The target is a YdhG-like domain-containing protein from Betaproteobacteria.

Target sequence: MQDERIAALLQDISLSSDRLYAIVHAVRRMVLATGDDVTEQVKYGGILFGAPQPFCGVFAYASHVSIEFSHGASLPDEFGLLEGKGKLRRHLKLHGVDDIGTRQLGHYVSLAYASAKP

Starting nanobody (both chains numbered sequentially): QVQLVESGGGSVQAGGSLRLSCVASGDTLWIYAMGWFRQAPGKEREGVAALIVRLGRTYYADSVKGRFTVSLDNAKNTVYLQMNSLKPEDTALYYCAAKLRVGRGLLKPKQYDYWGQGTQVTVSA

Backbone model:
């Protein structure tokens, strides 16, 4: 079940770092709150969010949390904060919960969610 | 597909040290965890040590805690097992393995998807 896989992933993150867990938890709540139709699944060692097409994902590393936007290259980048050299993907790195606000995560998540709608 | 190649096995006397290496190639981006396993003659394969790649969290069997250390060099796609204070009961064929799926059982062989061919470690009294 995806719920069991999400729980296992979150436990691994929590056992590694309270800080990483706090970031992932806050990001997950924000993305799920973006729309009633947002789905989630564990894939590639992180959580992918869709509506129903994947539009972003959250991935914990040893020192930071990365938010990956599947089609980030096509998003308006008003603040110039998106990183990445790929054809389609862009990301934001978060080192603490405060970075959610200071790096404008809500802005980019809203744009990615809107672009995933039919 | 993931390919794993172990090296560094050999013969040592009790109290000695060895360092095993496992080079991963292929679709390594998707590896969730790397593990070291061993199998002595007539025994079942057992977990020795494991590491969650992105998080760096390590796990050890009780029988090797404090003596063995697992580590990762991301630049070389290589996982290591440093084995110190070796005992005759550490004698076994040692395997490197890769786990693609998130889940429990970091030291359980059946949770791993890809395996190396093994490298022999022999510890004489």
């Amino acid at each position: 079940m995806q719920d069991e896989r999400i729980a296992a992933l979150l436990q691994d993150i929590s056992l590694s770092s309270d800080r990483l867990y706090a970031i992932v938890h806050a990001v997950r709540r924000m993305v799920l709150a973006t729309g009633d139709d947002v789905t989630e699944q564990v894939k590639y060692g992180g959580i992918l969010f869709g509506a129903p097409q994947p539009f972003c994902g959250v991935f914990a590393y040893a020192s930071h949390v990365s938010i990956e936007f599947s089609h980030g290259a096509s998003l308006p980048d008003e603040f110039g904060l998106l990183e990445g050299k790929g054809k389609l993907r862009r990301h934001l790195k978060l080192h603490g919960v405060d970075d959610i606000g200071t790096r404008q995560l809500g802005h980019y998540v809203s744009l990615a969610y809107a672009s995933a709608k039919p | 597909q993931v390919q794993l190649v172990e090296s560094g096995g050999g013969s040592v006397q009790a109290g000695g040290s060895l360092r095993l290496s496992c080079v991963a190639s292929g679709d390594t981006l998707w590896i969730y965890a790397m593990g070291w396993f061993r199998q002595a003659p007539g025994k079942e394969r057992e977990g020795v040590a494991a590491l969650i790649v992105r998080l760096g969290r390590t796990y050890y069997a009780d029988s090797v805690k404090g003596r063995f250390t697992v580590s990762l060099d991301n630049a070389k796609n290589t996982v290591y097992l440093q084995m110190n204070s070796l005992k005759p009961e550490d004698t076994a064929l040692y395997y490197c393995a890769a786990k693609l799926r998130v889940g429990r059982g970091l030291l359980k062989p059946k949770q791993y998807d890809y395996w190396g061919q093994g490298t022999q470690v022999t510890v004489s009294a």

Every structure and binding effect here is a computer prediction, not a measurement.

Q: Binder Trp30 rests on target Tyr44, and Val102 on target Ala8, Leu9 and Val42. Binder Arg54 hydrogen-bonds to the backbone of target Tyr44, lies against Tyr61 and pairs backbones with Ala62. Would the p.Trp30Asp, p.Arg54Ser, p.Val102Thr variant bind less well than the parent sequence, the best design so far?

A: Yes, far less well, by prediction. No reliable complex emerges. Each edit shortens a contacting side chain or makes it more polar, but their effects cannot be separated.

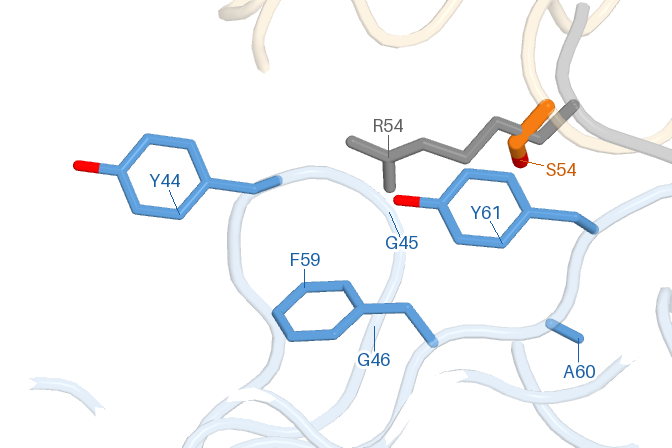
The p.Arg54Ser site near target Tyr44 and Tyr61, with the old side chain gray, the new one orange and target residues blue. Only one of the repeated predictions is pictured each time, with dashes for its possible hydrogen bonds; only those that persist from model to model count as bonds in the text.

Q: Binder Gly56, in CDR2, makes no lasting contact with the target. Is p.Gly56Arg likely to make the binder stickier?

A: Yes, likely stickier, and this becomes the parent sequence. Arg56 lies against target Ala62, plausibly adding contact surface where glycine offers none. The gain comes even though binder Arg104 loses its salt bridge to target Asp12.

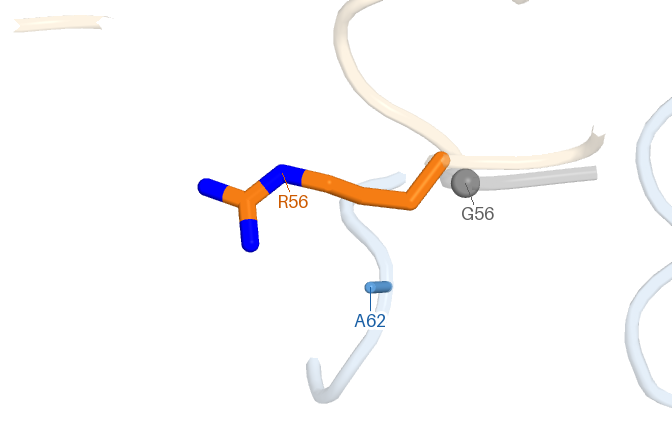
The p.Gly56Arg edit beside target Ala62.

Q: Binder Tyr32 touches target Leu9 and Gly45 and hydrogen-bonds to Asp12. Binder Leu55 nestles against target Asp12, Ile13 and Ala60, and Arg56 meets target Ala62. How do p.Tyr32Arg, p.Leu55Tyr and p.Arg56Lys together affect affinity?

A: Predicted affinity falls sharply, and the binder's placement becomes uncertain. Losing the ring at 32 or crowding position 55 could each be responsible. The parent sequence stays.

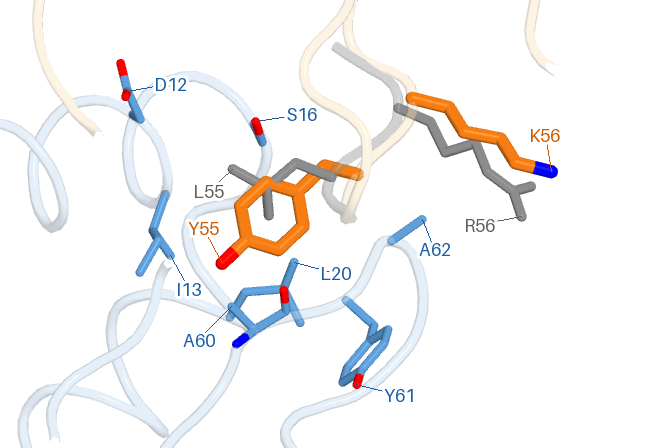
The p.Leu55Tyr and p.Arg56Lys edits, overlaid on the parent's pose, near target Asp12, Ile13, Ala60 and Ala62.

Q: Binder Arg54 grips the target's Tyr44 and Tyr61 loops. In CDR3, Arg101 touches the like-charged target Arg5, to which Val102 also makes a backbone hydrogen bond. Does the p.Arg54Asp, p.Arg101Ser, p.Val102Pro variant bind more tightly or more loosely?

A: Much more loosely, the prediction says, with no trustworthy arrangement. Any relief of repulsion at 101 may be outweighed, since aspartate lacks arginine's reach and proline constrains the backbone.

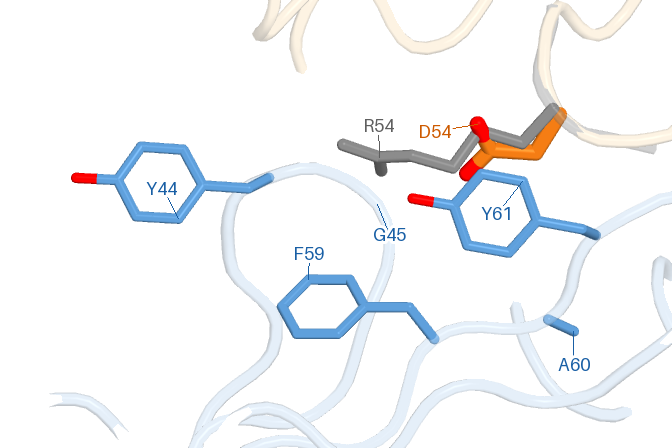
The p.Arg54Asp edit, overlaid on the parent's pose, near target Tyr44 and Tyr61.

Q: Binder Tyr32, in CDR1, spans target Leu9, Gly45 and Asp12. Would the p.Tyr32Met variant bind less well than the parent sequence?

A: Yes, predicted binding is far weaker, and no convincing fit is found. Methionine keeps hydrophobic bulk but has neither the flat ring nor the hydroxyl, so bulk alone seems insufficient.

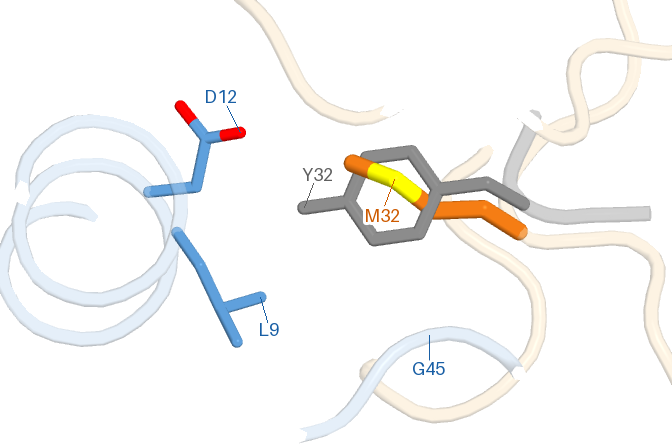
The p.Tyr32Met edit among target Leu9, Asp12 and Gly45.

Q: Binder Trp30 and Arg54 both engage target Tyr44, while Arg104 now hydrogen-bonds to target Gln11. Are p.Trp30Asn, p.Arg54Met and p.Arg104Ala likely to make the binder stickier?

A: No, likely far less sticky, with the docking left unresolved. Methionine is long but lacks arginine's hydrogen-bond donors, and the other edits remove contact surface. Any of these might matter.

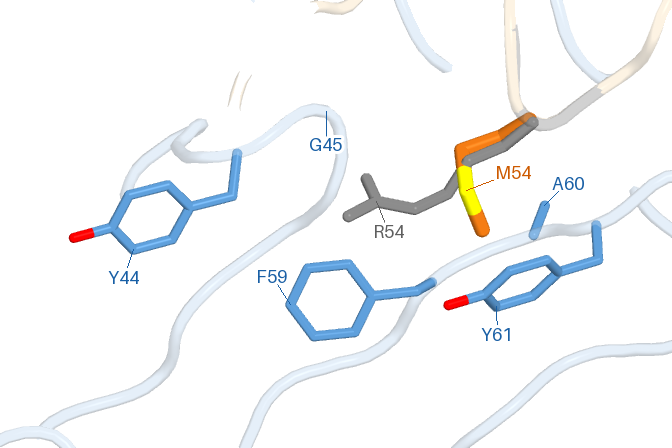
The p.Arg54Met edit, overlaid on the parent's pose, near target Tyr44 and Tyr61.

Q: Binder Trp30 leans on target Tyr44, Tyr32 bonds to target Asp12, and Gly103 just grazes target Ala8. What do p.Trp30Met, p.Tyr32Asn and p.Gly103Leu do to affinity?

A: Computed affinity drops steeply, leaving no dependable structure. Asparagine may be too short to replace Tyr32, though the accompanying edits prevent a firm attribution.

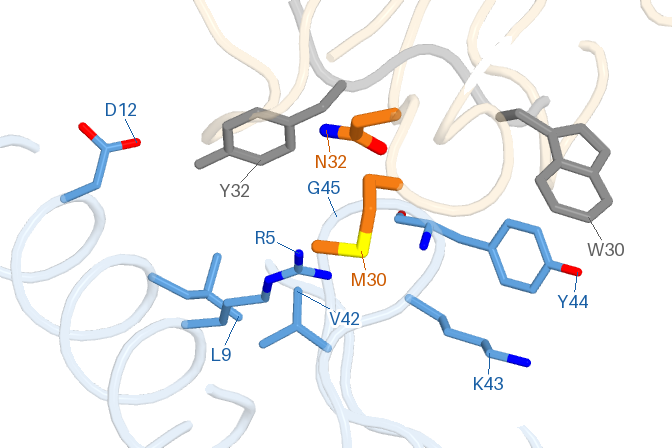
The p.Tyr32Asn and p.Trp30Met edits near target Leu9, Asp12, Tyr44 and Gly45.

Q: Binder Tyr32 offers its ring to target Leu9 and Gly45 and its hydroxyl to Asp12. Would you tell me whether the p.Tyr32Phe variant binds more tightly or more loosely?

A: Far more loosely in the model, which cannot settle on a complex. Only the hydroxyl is removed, suggesting that its bond to the target's Asp12 carboxylate is crucial.

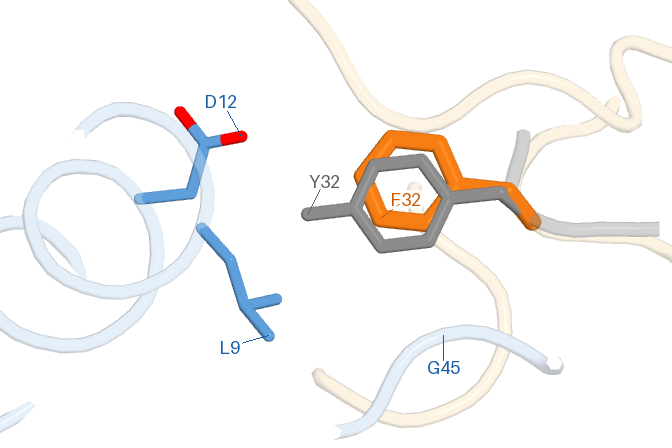
The p.Tyr32Phe edit among target Leu9, Asp12 and Gly45.

Q: Binder Leu106, in CDR3, has no consistent partner on the target. Would the p.Leu106Asn variant bind less well than the parent sequence?

A: No, it is predicted to bind better, and the edit is carried forward. Asn106 hydrogen-bonds to target Asp12, and binder Tyr59 now does too. A small polar amide probably suits the surroundings of this carboxylate better than a hydrophobic leucine.

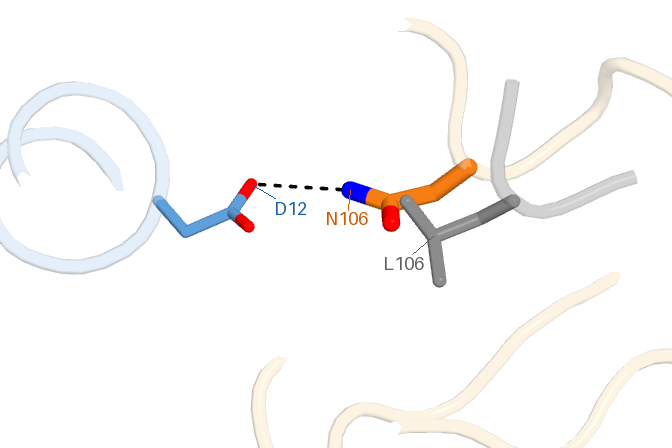
The p.Leu106Asn edit beside target Asp12.

Q: Binder Arg54 reaches the backbone of target Tyr44, and Arg101 sits by target Arg5. Binder Arg57 lies along target Leu15 and Ser16, hydrogen-bonding to the Leu15 backbone. Are p.Arg54Val, p.Arg57Ser and p.Arg101Glu likely to make the binder stickier?

A: No, likely much less sticky, without a credible binding mode. Glutamate could in principle pair with target Arg5, but any benefit may be swamped by shortening the CDR2 side chains.

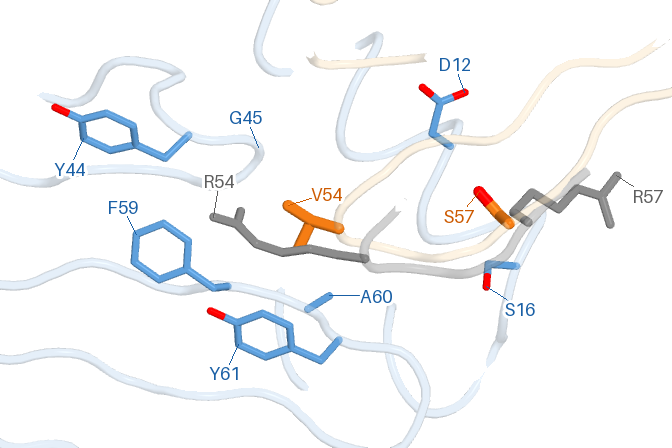
The p.Arg54Val and p.Arg57Ser edits near target Ser16, Tyr44 and Tyr61.

Q: Binder Arg54 bridges target Tyr44, Tyr61 and Ala62. What is the effect of p.Arg54Thr on affinity?

A: Modelled affinity decreases greatly, and the interface is no longer well defined. This isolates position 54. Threonine probably cannot both lie along target Tyr61 and reach the Tyr44 backbone, and losing that bridge could explain the earlier results with serine, aspartate, methionine and valine.

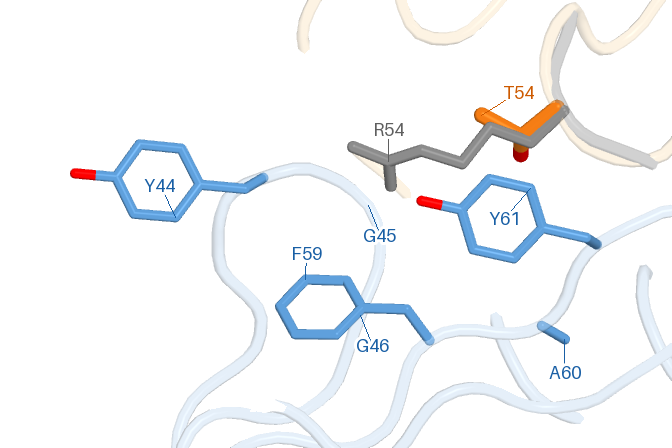
The p.Arg54Thr edit, overlaid on the parent's pose, near target Tyr44 and Tyr61.

Q: Binder Ile52 touches target Asp12, Arg54 holds the target's loops, and Val102 covers target Ala8, Leu9 and Val42. Does the p.Ile52Val, p.Arg54Asp, p.Val102Pro variant bind more tightly or more loosely?

A: It is expected to bind far more loosely, with no clear orientation. Losing Arg54 may suffice, so we learn little about the other positions.

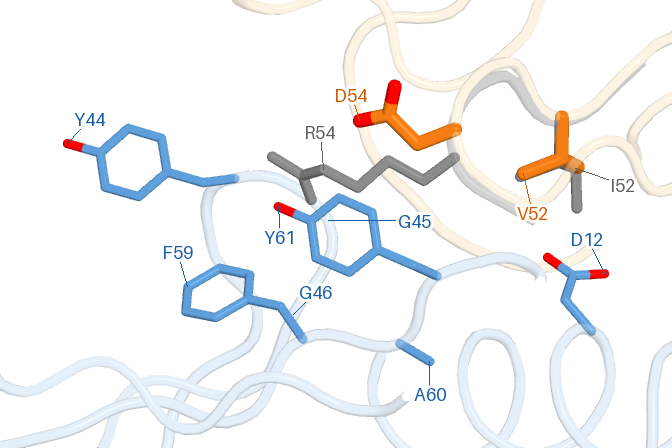
The p.Arg54Asp and p.Ile52Val edits, overlaid on the parent's pose, near target Asp12, Tyr44 and Tyr61.

Q: Binder Leu55, in CDR2, fits between target Asp12, Ile13 and Ala60. Would the p.Leu55Val variant bind less well than the parent sequence?

A: Yes, much less well by computation, and its position is in doubt. Valine is hydrophobic too, but shorter and branched nearer the backbone. The site probably demands leucine's shape, which would also fit the earlier result with bulky tyrosine.

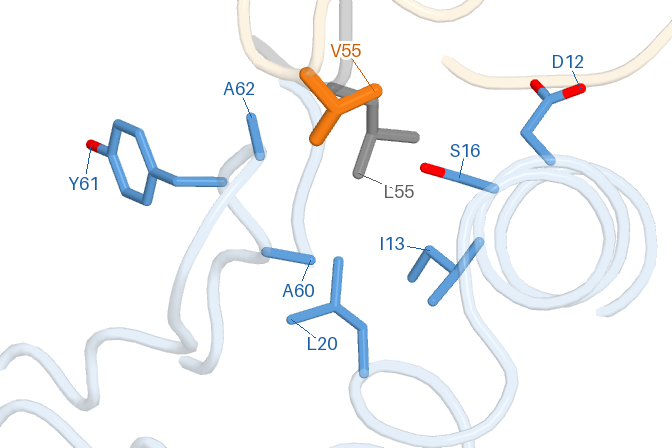
The p.Leu55Val edit, overlaid on the parent's pose, near target Asp12, Ile13 and Ala60.

Q: Binder Arg57 contacts target Leu15 and Ser16, Arg101 faces target Arg5, and Gly103 brushes target Ala8. Are p.Arg57Trp, p.Arg101Gln and p.Gly103Met likely to make the binder stickier?

A: Yes, likely stickier, and all three join the parent sequence. Trp57 covers target Leu15 and Ser16 without the old backbone bond. Gln101 hydrogen-bonds to target Arg5 and Met103 rests against it, while binder Val102 loses its bond there. A broad ring on leucine and relief of charge repulsion are both plausible reasons, but neither is isolated.

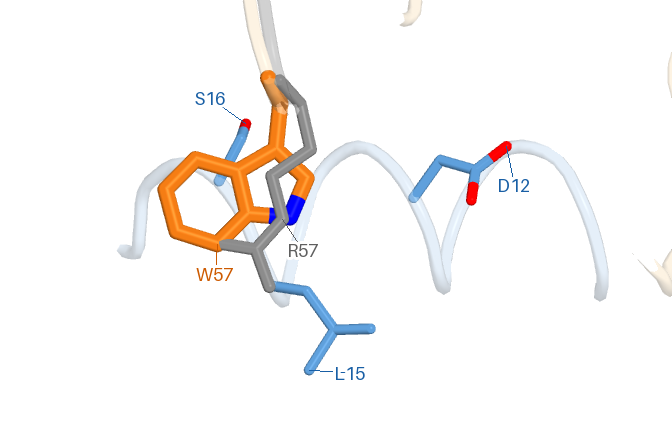
The p.Arg57Trp edit near target Asp12, Leu15 and Ser16.

Q: Binder Met103 lies against target Arg5. How does reverting it, with p.Met103Gly, affect affinity?

A: There is no discernible effect on predicted affinity, so the parent sequence keeps methionine. Gly103 only skims target Arg5 and Ala8. Binder Val102 regains its backbone bond to target Arg5, while binder Ile52 loses touch with target Asp12. The preceding gain therefore probably comes from Trp57, Gln101 or both.

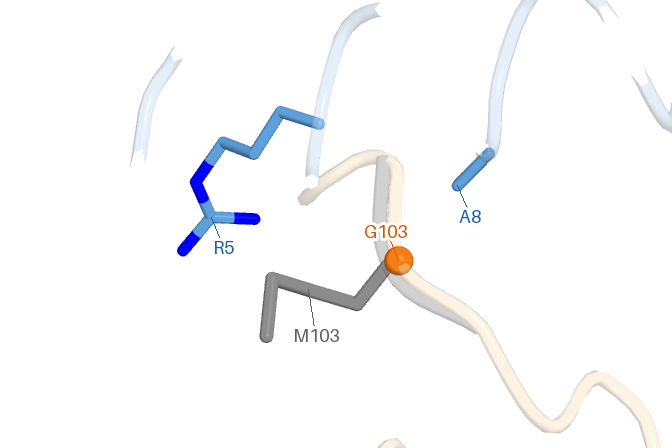
The p.Met103Gly edit beside target Arg5 and Ala8.

Q: Binder Tyr32 still touches target Leu9 and Gly45 and bonds to Asp12, now alongside binder Tyr59 and Asn106. Does p.Tyr32Phe bind more tightly or more loosely in this setting?

A: Far more loosely, unfortunately, according to a prediction that again yields no reliable complex. The added bonds to target Asp12 apparently cannot replace this hydroxyl.

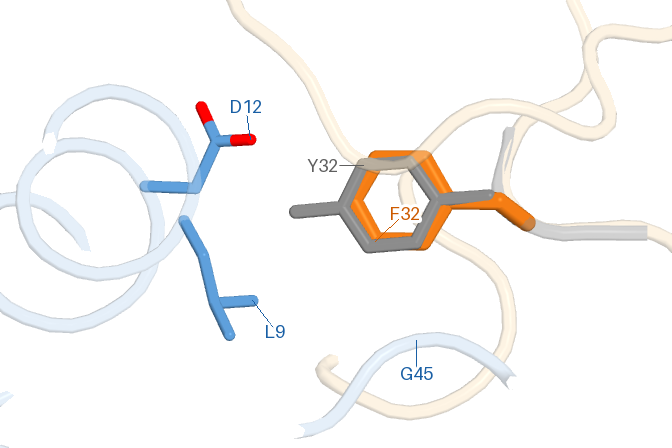
The p.Tyr32Phe edit, overlaid on the parent's pose, among target Leu9, Asp12 and Gly45.

The best design carries p.Gly56Arg, p.Arg57Trp, p.Arg101Gln, p.Gly103Met and p.Leu106Asn. It is predicted to bind far better than the starting nanobody, with a confidently modelled interface.

Final sequence: QVQLVESGGGSVQAGGSLRLSCVASGDTLWIYAMGWFRQAPGKEREGVAALIVRLRWTYYADSVKGRFTVSLDNAKNTVYLQMNSLKPEDTALYYCAAKLQVMRGNLKPKQYDYWGQGTQVTVSA

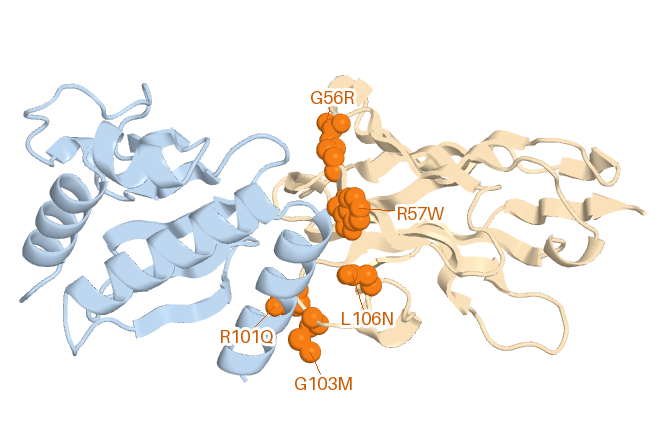
The final complex, with the target pale blue, the binder pale orange and side chains that differ from the start as orange spheres.

What does this target want? The predictions favor hydrogen-bond donors around target Asp12, above all binder Tyr32, joined by Tyr59 and Asn106. They favor long, hydrogen-bonding Arg54 across the target's loops and a snug Leu55 against target Ile13 and Ala60. They also favor Arg56 on target Ala62 and, as a pair, aromatic Trp57 over target Leu15 and neutral Gln101 beside target Arg5. Position 103 accepts glycine or methionine.

Binder Trp30 and Val102 supply hydrophobic contacts that seem prudent to keep, though neither is tested alone. The predictions argue most clearly against removing the hydroxyl at 32 or shortening the side chains at 54 and 55, even by seemingly conservative edits.